Side-chain preferences of a minibinder against a DUF5666 domain-containing protein

A tryptophan on a strand of the target, flanked by a proline and a leucine, is the most distinctive residue of this site. The target is a DUF5666 domain-containing protein, and the starting design is a helical minibinder of 82 residues. All structures and binding effects described here are computed, and none has been measured.

Target sequence: MGRWSAGVWLLVVLVGGQLIRTVPATAAAPATVFAEGTITSISPDALVVATSRGSTQVKLTPQTRVSRRIAATLDDIKAGDFIGASSRREADGSLTAVYVNIFPPSLRHQIPEGEFPWLGGNVMTNAVVAEYVTGISGRTLLVKFRDTTVRINVPPGAEITRYFATTRADLRVGRRVLALGTSGADGSLIARSIQIAPGR

Starting design: MRKRRIEIFEEMDFSFDEYFKGFDELLKEFEEKIKKNGDEDDKENFKFLKKFLKDVRNNEEVFFYFRPDLYEMMKYMEKILE

Predicted complex (target, then binder):
């Protein structure tokens, strides 16, 4: 059972009747680490992020992607958008969204489409907006995942956010971030991705 | 020094493996409680939850999007296990 792993194994190559071991070409990726907290200092190639456990150095590379989650409105939800909705299921079976996130198009095929029952009777729906009707009580979305169509009512009070790519210029002291990447030898986090949280 | 389980899930300066190992332990305890005291809807919902968490664990971009939901889910499970 535990004698093989998906990302690491040794290849044995015979040369002149001797065994030579090599590292597999599909070696497992380095372990992912993350840190969440407030930026306390910035330099051209690093942040210091204060967490509840102390400070973490977050190193930036040319490949580090920066994104921001911001408040959005009902009007920002368009036909063709890929969204994630957290809804309560009403007694009549209909869904009323508490929260809607408008995903960037690049995540269309990374986030699983579907309807996922949630503990406590809530529902998570990841789907494409096919149509909508706007009224004084908010929007009613007709969303599709695979061959299924579902109606979601989005009242004016629902929290709506969207996620968009930005630059490291948006990294500023005082902003809260979630950073994800790999561990450096010095205990730093070498960031693949940094998300700037919504302001408060 | 070992922290309370809920405090661990609030803090984000972990390795992914440490985070999800703690989650796996919590899920195992919660599954035991559902087996003993849960109805058929609880059991079915838990199966979907386990599948979803496996997908989140395998995709860090999905993790970013569902981090608040994971936190609320852990709080819910901790409260039920009390």
């Amino acid at each position: 059972m535990g004698r093989w792993s998906a990302g690491v194994w040794l290849l044995v190559v015979l040369v002149g009747g001797q065994l030579i071991r090599t590292v597999p070409a599909t070696a497992a990726a380095p372990a992912t680490v993350f840190a969440e907290g407030t930026i306390t200092s910035i330099s051209p190639d690093a942040l210091v992020v204060a967490t509840s456990r102390g400070s973490t150095q977050v190193k930036l590379t040319p490949q580090t992607r920066v994104s921001r989650r911001i408040a959005a409105t009902l009007d920002d939800i368009k036909a063709g958008d890929f969204i994630g909705a957290s809804s309560r299921r009403e007694a009549d079976g209909s869904l009323t969204a508490v929260y809607v996130n408008i995903f960037p198009p690049s995540l269309r095929h990374q986030i699983p489409e579907g309807e996922f029952p949630w503990l406590g009777g809530n529902v998570m729906t990841n789907a494409v907006v096919a149509e909508y009707v706007t009224g004084i009580s908010g929007r009613t979305l007709l969303v599709k995942f695979r061959d299924t169509t579902v109606r979601i009512n989005v009242p004016p009070g629902a929290e709506i956010t969207r996620y968009f790519a930005t630059t490291r210029a948006d990294l500023r002291v005082g902003r809260r971030v979630l950073a994800l990447g790999t561990s450096g030898a010095d205990g730093s986090l070498i960031a693949r991705s940094i998300q700037i949280a919504p302001g408060r | 020094m070992r922290k309370r389980r809920i405090e661990i899930f609030e803090e984000m300066d972990f390795s992914f493996d440490e985070y999800f190992k703690g989650f796996d332990e919590l899920l195992k305890e919660f599954e035991e409680k559902i087996k003993k005291n849960g109805d058929e809807d609880d059991k079915e919902n838990f199966k979907f939850l386990k599948k979803f968490l496996k997908d989140v664990r395998n995709n860090e971009e999905v993790f970013f999007y569902f981090r608040p939901d994971l936190y609320e889910m852990m709080k819910y499970m901790e409260k039920i296990l009390e």

In the starting model, the binder's second and third helices meet that tryptophan, W118, and its neighbours. The third helix also spans the target's F103, Y163, L178 and L180, while an early binder loop runs past the target's F34 and R53. Mutations always refer to the binder, and each variant is compared with the best design so far.

If we introduce Y76E, predicted binding holds steady. The tyrosine in the third helix rests on the target's L119, whereas the glutamate only grazes the target's G7 and L11. The binder shifts, and its F30 and L49 also leave L119. New contacts with the target's W4 and W9 may compensate. The mutation is not kept.

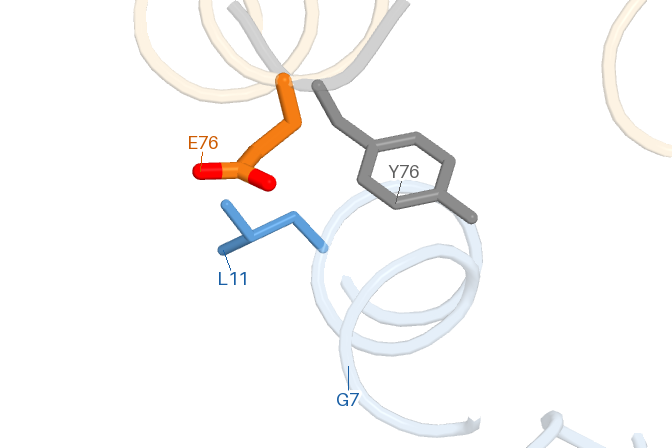
Y76E near the target's G7 and L11, with the old binder laid onto the new pose; in close-ups the old side chain is gray, the new one orange and target residues blue. Throughout, dashed lines are the polar contacts of just the one model drawn; the discussion ignores those that don't recur across predictions.

Relative to the starting design, E11D leaves the predicted association essentially unaltered and is set aside. The loop glutamate touches the target's S52 and forms a salt bridge with R53. The shorter aspartate pairs with the target's R176 instead and hydrogen-bonds to S52 through the backbone, apparently an even trade.

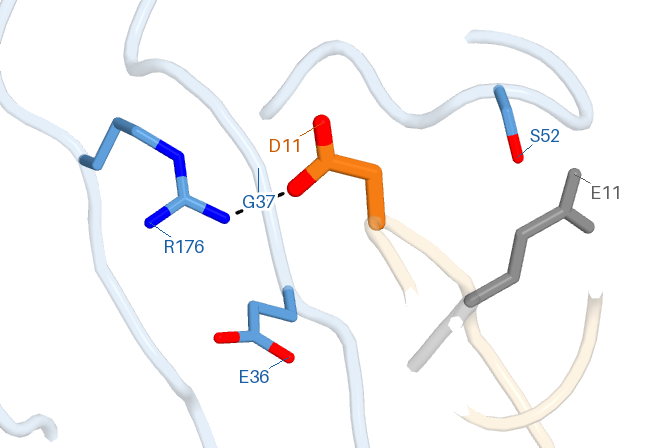
E11D with the target's E36, S52 and R176, the old binder laid onto the new pose.

In terms of predicted binding, F64Y is neither a gain nor a loss. This third-helix phenylalanine lies against the target's L178, L180 and S193. Tyrosine keeps L178 and exchanges the others for Q195, suggesting that the nonpolar patch has room for a hydroxyl at its edge. Phenylalanine stays.

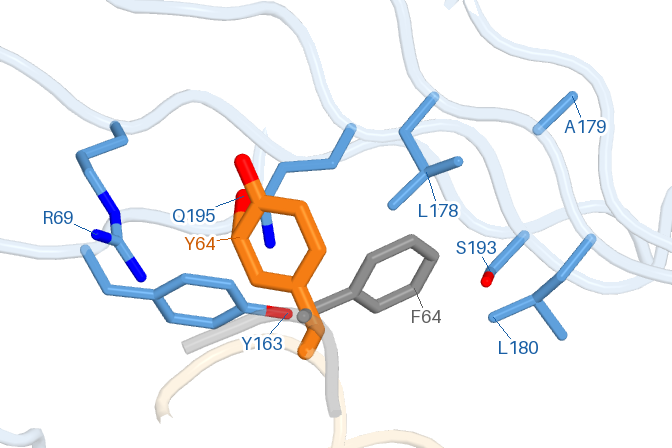
F64Y among the target's L178, L180, S193 and Q195.

With D13T in place, the binder is expected to bind about as well as before. The loop aspartate hydrogen-bonds to the target's T51 and forms a salt bridge with R53, while threonine retains only a contact with A35. These polar interactions may be worth little because water competes for them. The mutation is dropped.

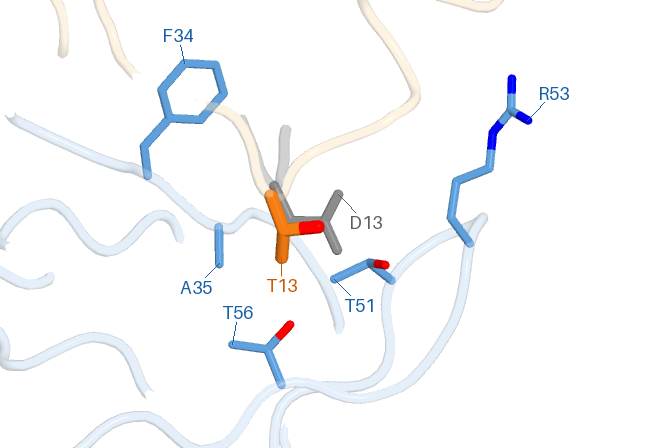
D13T beside the target's A35, T51 and R53.

Introducing E61D gives steady predicted binding, and it is not adopted. The third-helix glutamate leans on the target's L107, but aspartate, a methylene shorter, only brushes that leucine, R65 and Q110. The lost contact seems to contribute little.

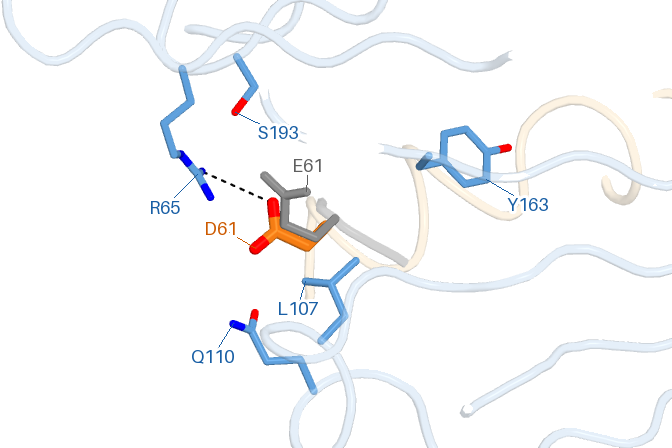
E61D near the target's R65, L107 and Q110.

Compared with the starting design, S15K does not noticeably alter the modelled association. The loop serine skims the target's T32, V33 and F34, and lysine skims only T32 and V33. The added charge finds no partner, and serine remains.

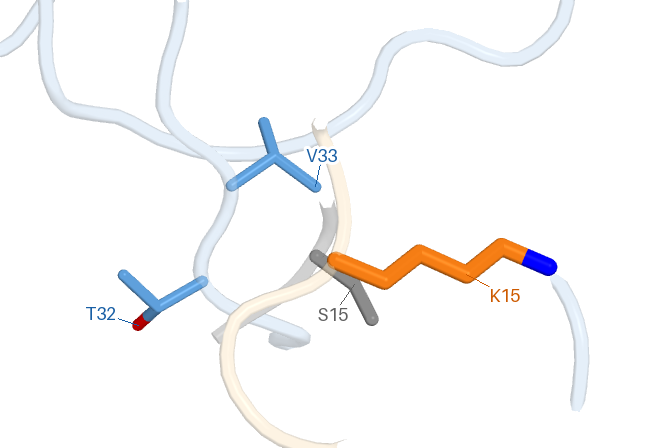
S15K alongside the target's T32 and V33.

For predicted binding, K3R is neither an advance nor a setback. Neither basic residue makes a lasting target contact from this N-terminal position. The binder shifts and its F52 reaches the target's P112, without net benefit, so the mutation is left out.

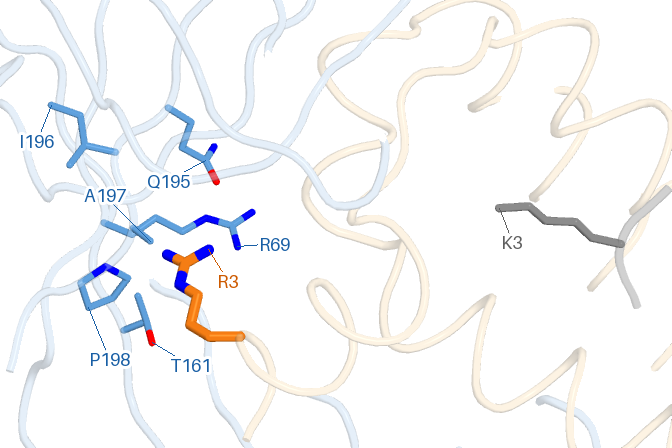
K3R with the target's R69, Q195 and P198, the old binder laid onto the new pose.

With F63I, the model suggests much the same binding. Both side chains reach from the third helix to the target's F34, so a branched aliphatic group can apparently stand in for the ring. The starting design is retained.

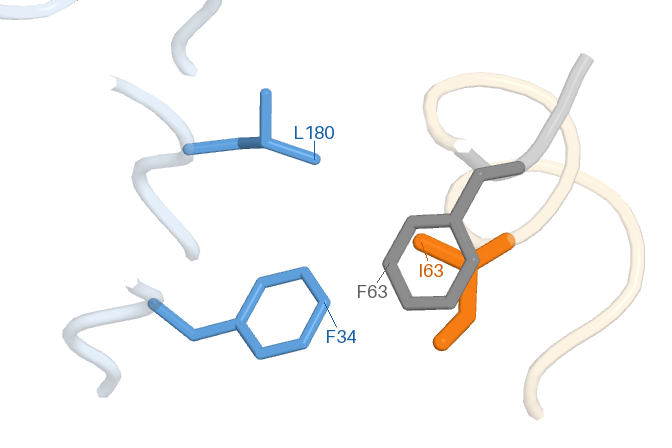
F63I next to the target's F34 and L180.

If we introduce N59S, computed binding again holds level. The asparagine, in the loop before the third helix, lightly touches the target's Q110, and serine has no persistent contact. There seems to be little to lose, and the mutation is not carried forward.

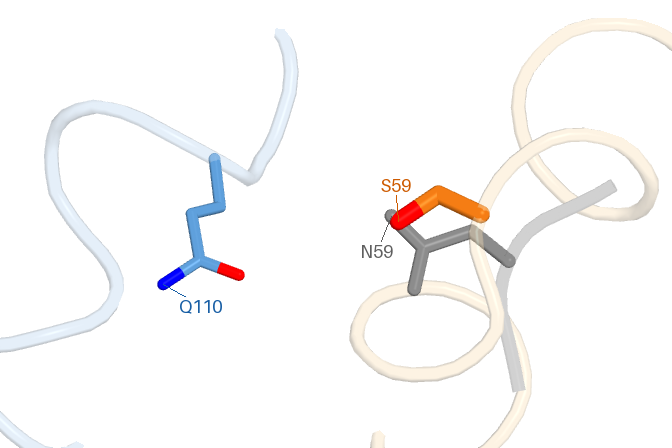
N59S near the target's Q110.

Relative to the starting design, Y65V leaves the predicted association about the same and is not retained. The third-helix tyrosine meets the target's F103, P104, L107, I111 and Y163. Valine still reaches F103, L107 and Y163, which suggests that this hydrophobic patch does not require a large ring.

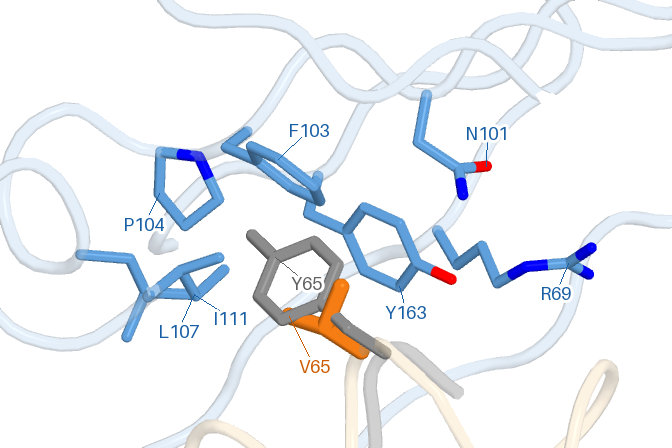
Y65V among the target's F103, P104, L107, I111 and Y163.

In terms of predicted binding, M73N is a large improvement and becomes the best design so far. Methionine in the third helix simply rests against the target's W118. Asparagine preserves that contact and adds a hydrogen bond to the backbone of the target's L119. The binder's N45 also gains a contact with W118 and a hydrogen bond to its backbone, and the binder's D13 bonds to the target's S52. The gain plausibly comes from amides satisfying backbone polar groups around the tryptophan, which methionine is poorly equipped to do.

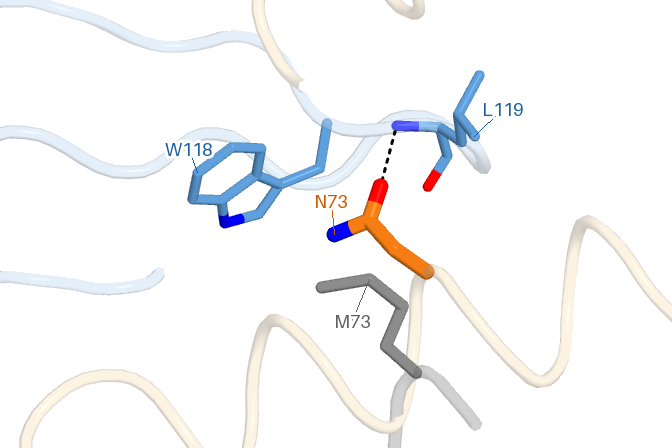
M73N with the target's W118 and L119.

With D55R added to the M73N design, the binder is predicted to bind worse. The second-helix aspartate scarcely reaches the target's P112, while arginine lies against it. However, the binder shifts, and its E11 and D13 lose hydrogen bonds to the target's S52, although E11 gains a salt bridge with R53. The longer, oppositely charged side chain may disturb how the binder sits. It is discarded.

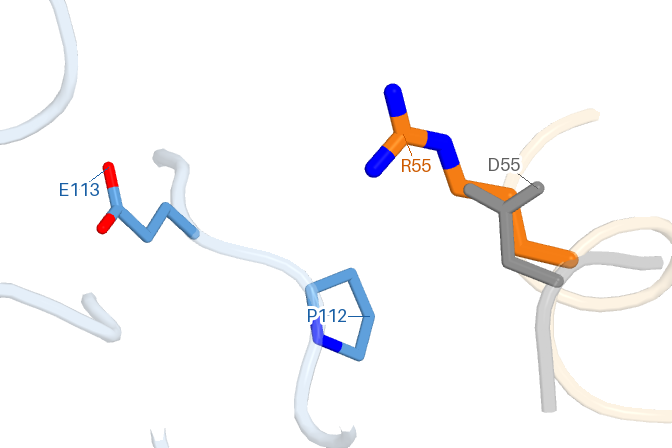
D55R beside the target's P112 and E113.

Introducing P68L gives much looser predicted binding. The third-helix proline only grazes the target's Y99, whereas leucine makes a firm contact, and the binder's hydrogen bonds to the target's S52 disappear. The contacts do not readily explain so large a loss; proline may set a local backbone shape that the interface needs. It stays in place.

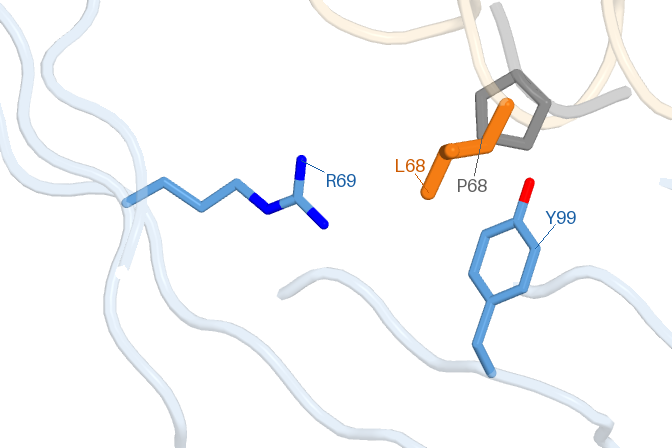
P68L near the target's R69 and Y99.

Relative to the M73N design, Y65I strengthens the predicted association and is carried forward. Tyrosine here touches the target's F103, L107 and Y163, and isoleucine keeps only the aromatic pair. Isoleucine may fit between them more snugly than tyrosine while filling more space than valine, though valine was tried without M73N and the contacts alone do not explain the gain. The hydrogen bonds to the target's S52 vanish here too, so their loss is unlikely to account for the preceding setbacks.

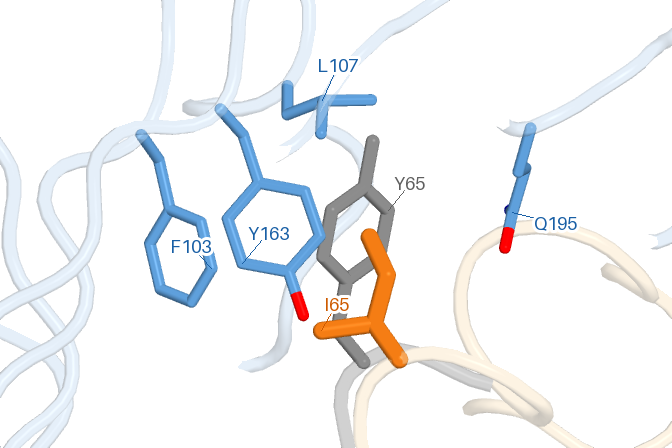
Y65I among the target's F103, L107 and Y163.

For predicted binding, D69Q is a step backward from the Y65I/M73N design and is not kept. The third-helix aspartate touches the target's W118 and hydrogen-bonds to Y99. Glutamine keeps the tryptophan contact but loses the bond, probably because the longer, neutral side chain is a poorer partner for the tyrosine hydroxyl.

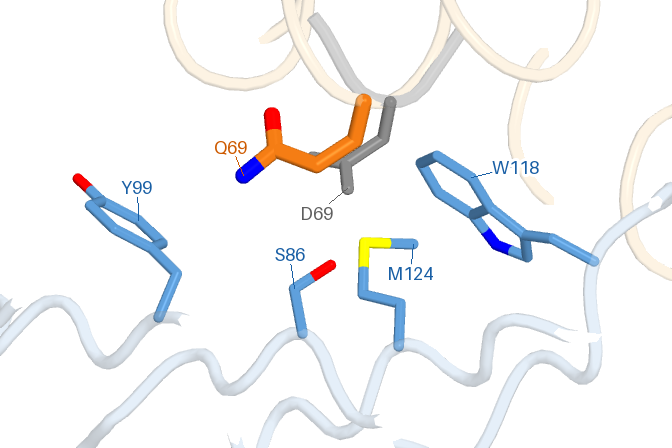
D69Q with the target's Y99, W118 and M124.

The best design overall is Y65I/M73N, which is predicted to bind far better than the start and has a confidently modelled interface.

Final design: MRKRRIEIFEEMDFSFDEYFKGFDELLKEFEEKIKKNGDEDDKENFKFLKKFLKDVRNNEEVFFIFRPDLYENMKYMEKILE

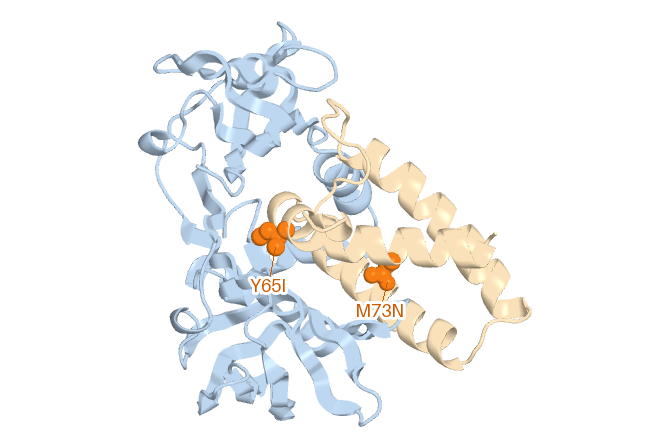
The final complex, with the target pale blue, the binder pale orange and the side chains that differ from the start as orange spheres.

The predictions favor a binder that surrounds the target's W118 and L119 with both nonpolar contacts and well-placed amides. Asparagine at binder position 73 bonds to the backbone there, as does N45, while the binder's F48, L49, F52, Y76 and M77 cover the stretch from F116 to L119. Position 65 favors isoleucine against the target's F103 and Y163, and position 69 an aspartate that can bond to the target's Y99. Aromatic residues at binder positions 64 and 66 cover the target's L178 and L180, and its I111 and M124, respectively, although position 66 was never varied.

The substitutions tried at binder positions 3, 11, 13, 15, 59, 61, 63, 64 and 76 make little predicted difference. Those to avoid are arginine at 55, glutamine at 69 and, above all, leucine in place of the proline at 68.